# Designing a minibinder for a heterokaryon incompatibility protein domain

The target is a heterokaryon incompatibility protein-domain-containing protein from leotiomyceta, possibly just one domain of it.

Target sequence: MRLKIYYYLKINLVPIDEDEIRLLYLPRRSWKPFAGGIIQVKLFSVPLAEAKDYHYEAMSYTWRETSLQRSIAIWGRRHDISQSLHQLLHARRSFIHDRFLWIDQICINQENGEEVQSQIKKMRDIYIDAYRVVAWLDDNFDASMAARTIAEISNKFQL

Starting binder sequence: MKKLTKEQFDAIAEALKPEDVEFVKDGGTLTISQPLVKSVLEKLKDSPEFPEDFEQFMKDVIEVIVEILNK

This is the structural model for those sequences.
Amino acid sequence: MRLKIYYYLKINLVPIDEDEIRLLYLPRRSWKPFAGGIIQVKLFSVPLAEAKDYHYEAMSYTWRETSLQRSIAIWGRRHDISQSLHQLLHARRSFIHDRFLWIDQICINQENGEEVQSQIKKMRDIYIDAYRVVAWLDDNFDASMAARTIAEISNKFQL
Amino acid sequence: MKKLTKEQFDAIAEALKPEDVEFVKDGGTLTISQPLVKSVLEKLKDSPEFPEDFEQFMKDVIEVIVEILNK
Repeated sequence: MRLKIYYYLKINLVPIDEDEIRLLYLPRRSWKPFAGGIIQVKLFSVPLAEAKDYHYEAMSYTWRETSLQRSIAIWGRRHDISQSLHQLLHARRSFIHDRFLWIDQICINQENGEEVQSQIKKMRDIYIDAYRVVAWLDDNFDASMAARTIAEISNKFQL
Repeated sequence: MKKLTKEQFDAIAEALKPEDVEFVKDGGTLTISQPLVKSVLEKLKDSPEFPEDFEQFMKDVIEVIVEILNK
């Protein structure tokens, strides 16, 4: 498997080819007991045909915030993001697993209209080829209902 | 509640298996396996009502999954 790694200073610095998508690499958490600090990620492009081999997770959530209150580091450079997106990244960060994610707000250069149009056409394939879809259940989702649903899944499918 | 047609709802219900879903209590996330996503999206690919906002469409599918599993 060949990985195109583009060194870039801004999220929109390196154009991608028509048949490519960007993936976000989310490394596992530090082993240190008081490990804090900015979440470190890497962003790179791959051919869509090869993306499935990364076992990437496609994130599904609704962007409601217009303010950028939090920060992550992409290739070591600070990038401002919404509180919701930061919470999502924090929740997906594992002590055991490195993860590959697809997140439209980060993986698509929103300032390039041609890229946006091209990537929208691929969005169905991006979700189909994802290893899993991770839904962020925001404040509008009943957390009590979600916990109850998990319990009932176990009970409903007993013999 | 229902943003999808009855046929779409039934297609999701037919495809759904308990091993395809996991709720991760930390962070409030629900994970859906690739076989289920693939099966659902394949069954729904010919819908004339496939929305322009694909993220909202996925949210609607997820709400149906939760609704089915809560019955």

Every structure and outcome here is a computed prediction, untested by experiment.

## Isoleucine 32 to valine, glutamate 55 to leucine

Q: How do these replacements in the binder's second strand and third helix fare?

A: The variant ranks worse than the start and has no reliable pose. Originally, Ile32 forms a backbone hydrogen bond with target Val133, and Glu55 lies near the like-charged target Asp104. Removing that charge might seem helpful, but its effect cannot be separated from the strand replacement.

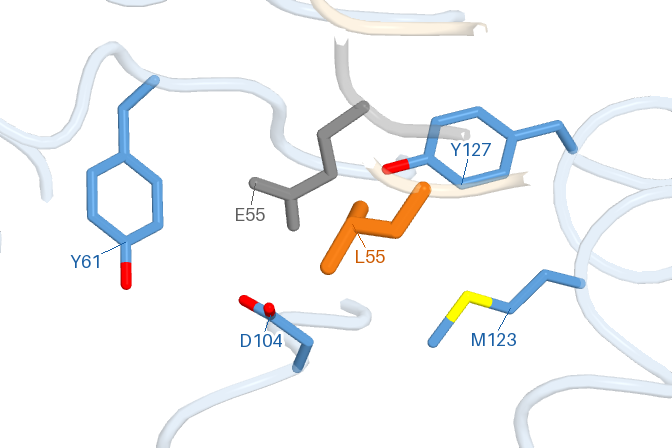
Glutamate 55 to leucine near Asp104, Met123 and Tyr127, with the old side chain gray, the new one orange and target residues blue. These views use one predicted model apiece and draw its polar contacts as dashes; the text goes by what most predictions agree on, which may be fewer bonds.

## Lysine 59 to tyrosine, isoleucine 68 to valine

Q: What follows from these two third-helix replacements?

A: Predicted affinity falls sharply, and the binder's placement becomes uncertain. Lys59 only grazes target Ser60 and Thr62, and Ile68 has no lasting contact, so the contacts do not explain the drop.

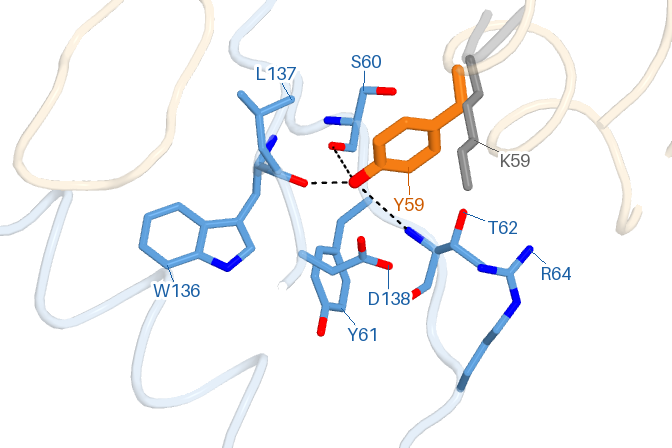
Lysine 59 to tyrosine near target Ser60, Tyr61 and Thr62.

## Threonine 31 to leucine, leucine 41 to alanine

Q: What if the second strand gains a leucine and the second helix loses one?

A: The variant ranks far higher and becomes the running best. Like threonine, Leu31 rests against target Arg132 and Val134, perhaps covering their nonpolar surfaces better. Ala41 still meets target Ile128 but loses a backbone hydrogen bond to Arg124, while binder Val37 gains contact with Ile128. Either replacement could drive the gain.

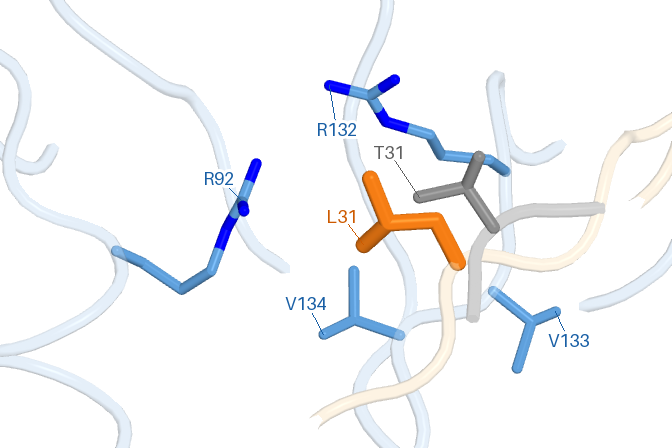
Threonine 31 to leucine beside target Arg132 and Val134.

## Lysine 38 to phenylalanine, lysine 71 to phenylalanine

Q: How does the binder take aromatic rings in its second helix and at its end?

A: The predicted effect is strongly negative, with no dependable pose. In the running best, Lys38 leans on target Ile128, while Lys71 has no regular partner. A rigid ring may fit poorly where a flexible lysine lies, though neither replacement is tested alone.

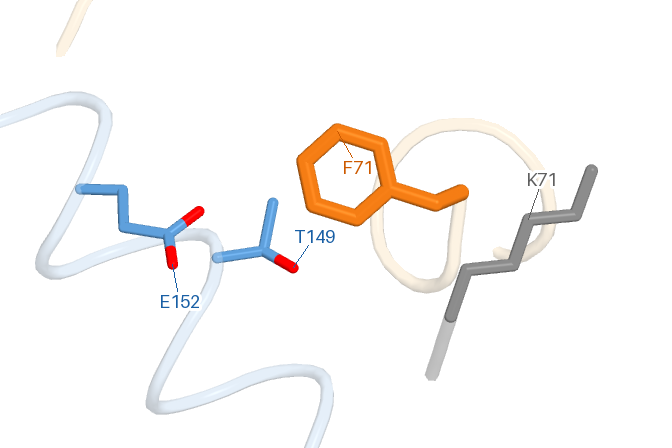
Lysine 71 to phenylalanine near target Thr149 and Glu152.

## Isoleucine 68 to threonine

Q: What does a polar side chain do late in the third helix?

A: It ranks lower. Ile68 has no consistent target contact, and threonine merely brushes target Thr149 and Ile153. Farther away, binder Thr29 loses target Ala135 and Trp136. Isoleucine may support the binder's own fold, an indirect role that target contacts would miss.

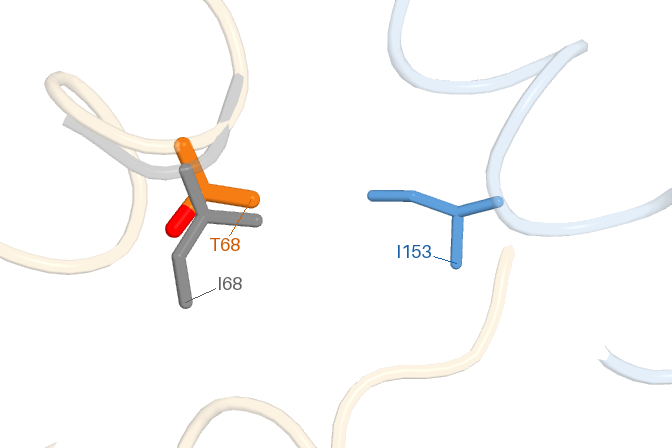
Isoleucine 68 to threonine near target Ile153.

## Glutamate 55 to proline, lysine 59 to glutamate

Q: What happens when neighbouring turns of the third helix change?

A: Predicted affinity falls. Glu55 touches target Asp104 and Met123, whereas proline keeps only Met123. Glu59 settles against target Thr62, replacing lysine's faint contacts with Ser60 and Tyr61. Proline lacks a backbone hydrogen-bond donor and may disturb the helix, although Glu59 could also contribute.

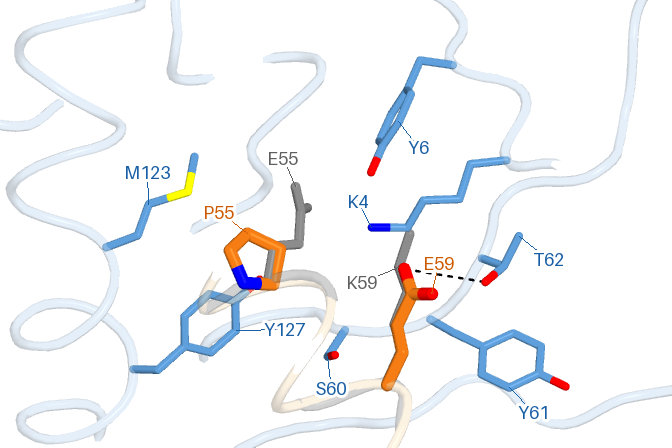
Glutamate 55 to proline and lysine 59 to glutamate near target Thr62, Met123 and Tyr127.

## Lysine 17 to arginine, asparagine 70 to tyrosine

Q: How do larger side chains fare in a loop and at the third helix's tip?

A: The ranking is about level, so the running best stays. Position 17 has no sustained target contact either way. Asn70 skims target Met145 and Thr149, while tyrosine lies against Phe141 and Met145 and hydrogen-bonds to the Asp142 backbone. Added contacts need not mean a better design.

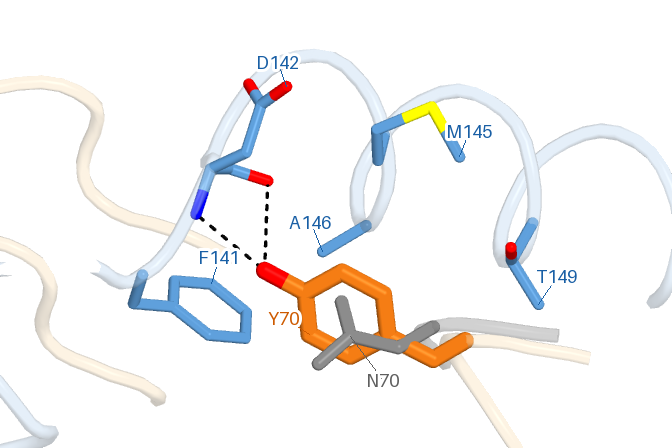
Asparagine 70 to tyrosine near target Phe141, Asp142 and Met145.

## Glutamate 55 to aspartate, lysine 59 to methionine

Q: What comes of a shorter acid and an uncharged neighbour in the third helix?

A: The variant ranks far worse. Asp55 hydrogen-bonds to target Tyr127 and keeps Met123, but no longer packs against Asp104 despite remaining near its negative charge. Met59 makes fuller contact than lysine, meeting target Ser60, Tyr61 and Thr62. Aspartate's poor helix-forming tendency might matter, but the contacts leave the loss unexplained.

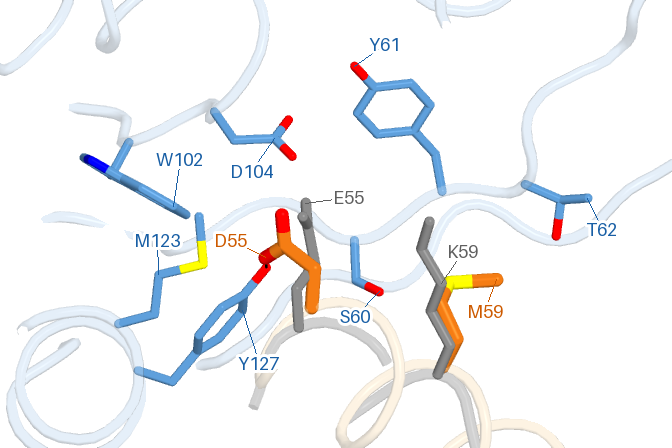
Glutamate 55 to aspartate and lysine 59 to methionine near target Tyr61, Asp104 and Tyr127.

## Phenylalanine 23 to valine

Q: What does a smaller hydrophobic residue do in the first strand?

A: Predicted affinity rises, and Val23 joins the running best. Phenylalanine touches target Leu137, Phe141 and Ala143; valine gives up Leu137 and gains Ala146. Binder Val66 now meets Leu137, though Thr29 and Ala41 lose contacts. Valine suits strands, and its compact shape may fit this nonpolar patch more easily.

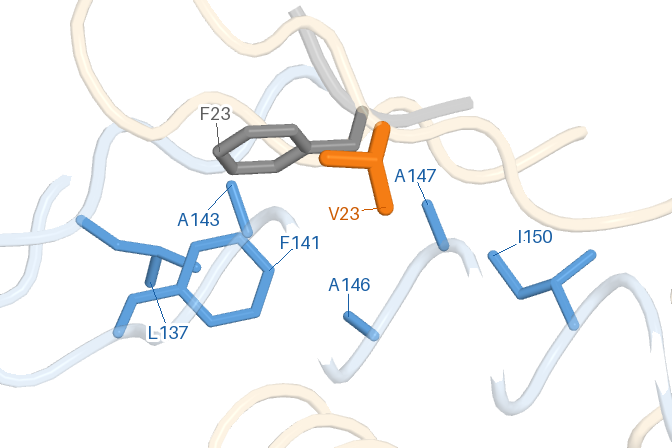
Phenylalanine 23 to valine among target Leu137, Phe141, Ala143 and Ala146.

## Leucine 30 to isoleucine, leucine 31 to phenylalanine

Q: How does the second strand respond to these adjacent replacements?

A: The variant ranks much lower. Ile30 keeps the backbone hydrogen bond to target Ala135 and adds packing with Ala135, Leu137 and Phe141. Phe31 retains target Arg132 and Val134 and reaches Arg92. Binder Phe54 loses target Ile128, so the new shapes may shift the binder unfavorably.

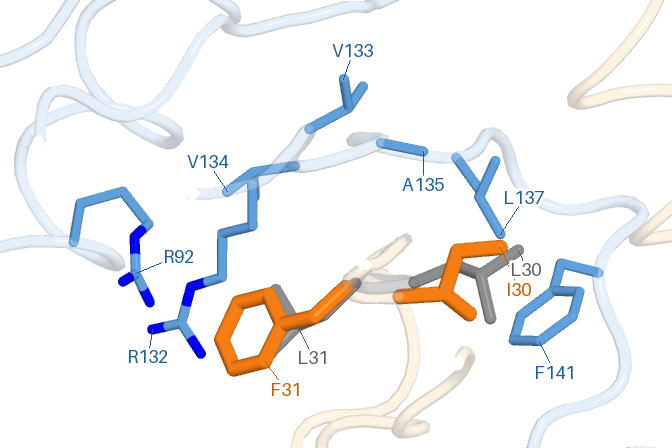
Leucine 30 to isoleucine and leucine 31 to phenylalanine near target Arg92, Val134 and Leu137.

## Leucine 31 to serine, isoleucine 62 to valine

Q: What if both the second strand and third helix lose some bulk?

A: The predicted effect is strongly negative. Ser31 scarcely reaches target Arg132 and Val134, which leucine covers, while Val62 preserves isoleucine's contact with target Ala135. A new salt bridge from binder Glu22 to Arg132 does not compensate. Lost packing at 31 is a plausible cause, though not isolated.

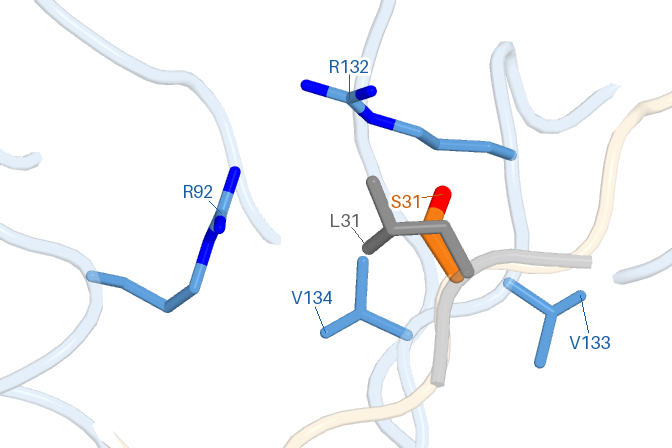
Leucine 31 to serine beside target Arg132 and Val134.

## Leucine 69 to glutamate

Q: How does a negative charge fare near the third helix's end?

A: Predicted affinity falls steeply, and no trustworthy pose emerges. Leu69 nestles against target Ala146 and Ile150, with its backbone hydrogen-bonded to Thr149. Glutamate would probably have to shed water in this nonpolar site without an opposite charge to repay the cost.

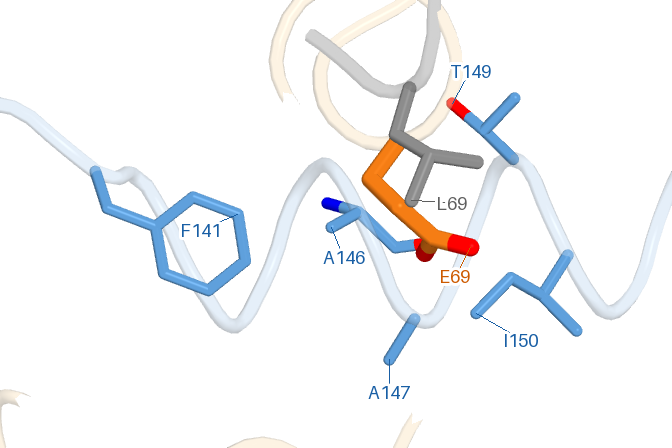
Leucine 69 to glutamate, overlaid on the running best's pose, near target Ala146, Thr149 and Ile150.

## Serine 39 to alanine, valine 66 to alanine

Q: What do alanines in the second and third helices change?

A: The ranking hardly moves, and neither is kept. Position 39 stays clear of the target. Ala66 keeps target Phe141 but loses Leu137, which binder Leu30 now touches, possibly making up the difference.

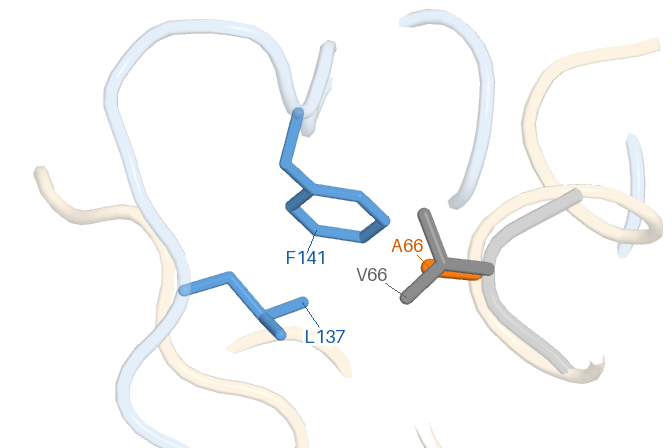
Valine 66 to alanine beside target Leu137 and Phe141.

## Aspartate 26 to asparagine, glycine 28 to lysine

Q: What happens when the loop between the strands becomes more positive?

A: The variant ranks better, and both replacements enter the running best. Lys28 keeps glycine's backbone hydrogen bond with target Leu137, lies along Trp136 and forms a salt bridge with Asp139. Asn26 lightly touches target Ala91 and Trp136, where aspartate had no stable contact. Both may suit this acidic target loop, so the credit cannot be divided.

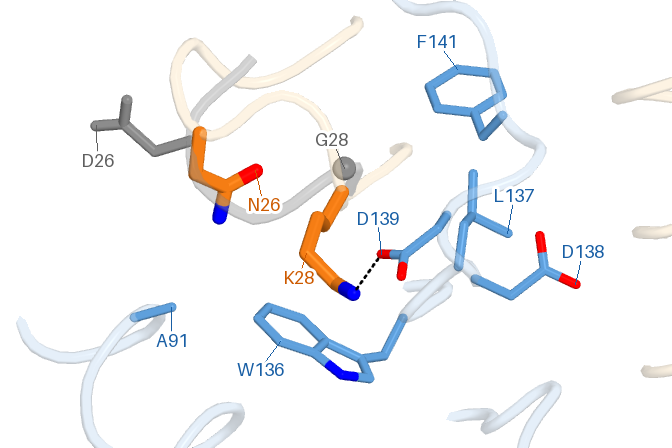
Aspartate 26 to asparagine and glycine 28 to lysine near target Trp136, Leu137 and Asp139.

## Alanine 11 to isoleucine, valine 37 to threonine

Q: How do these replacements in the first two helices compare?

A: Predicted affinity is essentially unchanged, so the running best stands. Position 11 remains away from the target. Thr37 keeps target Ile128 but loses Val133; its valine-like shape may preserve enough of the fit.

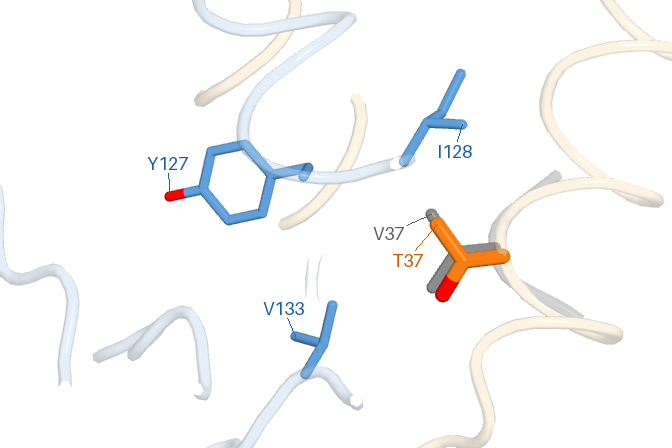
Valine 37 to threonine beside target Ile128 and Val133.

## Glutamate 55 to serine, leucine 69 to valine

Q: What follows from shortening two third-helix side chains?

A: The variant ranks lower. Ser55 trades charge repulsion for a hydrogen bond with target Asp104, but loses Tyr127. Val69 keeps leucine's partners and adds a backbone hydrogen bond to target Ala146. Shorter side chains may fill these sites less well, though either could be responsible.

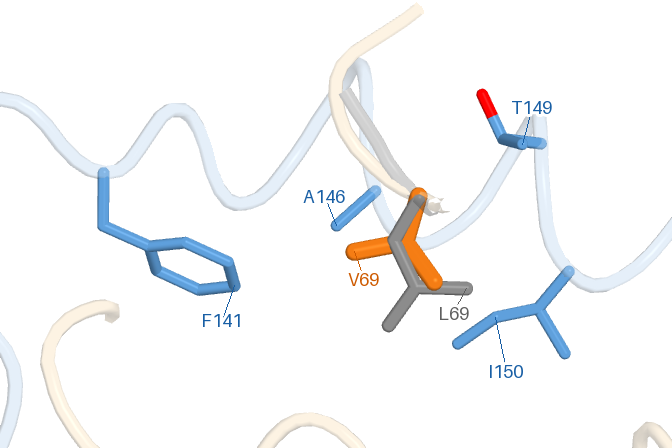
Leucine 69 to valine beside target Ala146, Thr149 and Ile150.

## Glutamine 34 to tyrosine

Q: What does an aromatic ring do early in the second helix?

A: The predicted effect is strongly negative, leaving the pose unresolved. Gln34 hydrogen-bonds to the backbone of target Ile128. Bulkier tyrosine probably cannot reproduce that amide's geometry.

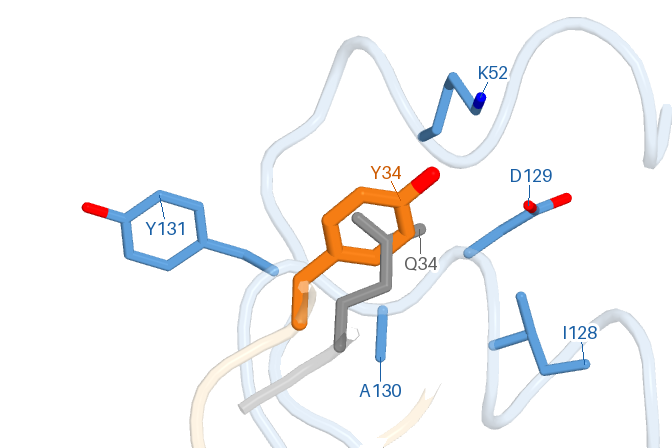
Glutamine 34 to tyrosine near target Ile128, Asp129 and Ala130.

## The final design

The overall best carries phenylalanine 23 to valine, aspartate 26 to asparagine, glycine 28 to lysine, threonine 31 to leucine and leucine 41 to alanine. It ranks far above the start, with a confidently predicted interface.

Final binder sequence: MKKLTKEQFDAIAEALKPEDVEVVKNGKTLLISQPLVKSVAEKLKDSPEFPEDFEQFMKDVIEVIVEILNK

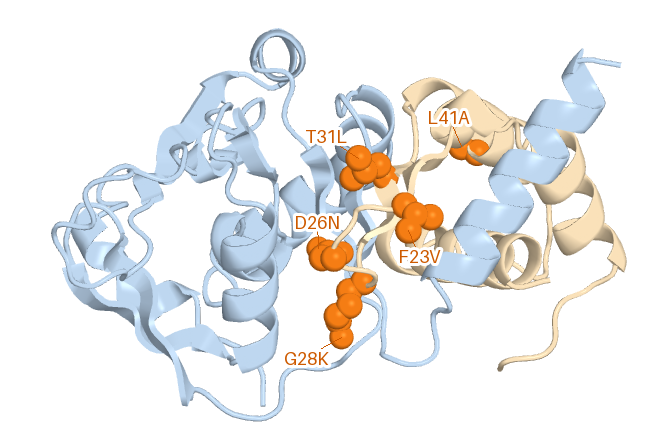
The final complex, with the target pale blue, the binder pale orange and side chains that differ from the start as orange spheres.

## What this target wants from a binder

The predictions favor a strand whose backbone, at binder positions 28, 30 and 32, pairs with target Leu137, Ala135 and Val133. Along it, they favor leucine at 31 over Arg132 and Val134, and lysine at 28 facing Asp139, accompanied by Asn26.

The target's nonpolar patch from Phe141 to Ile150 suits compact valine at binder position 23 and leucine at 69. Around target Met123 to Ile128, the favored design uses Gln34 for a backbone hydrogen bond and Val37, Lys38, Ala41, Phe54 and Met58 for packing. Binder positions 37 and 66 appear to tolerate threonine and alanine, respectively.

The clearest things to avoid are glutamate at 69, tyrosine at 34 and threonine at 68. Variants with serine or phenylalanine at 31, or with Lys38, Glu55 or Lys59 replaced, also rank lower, but always carry a second replacement. Removing a like charge or adding contacts does not by itself guarantee higher predicted affinity.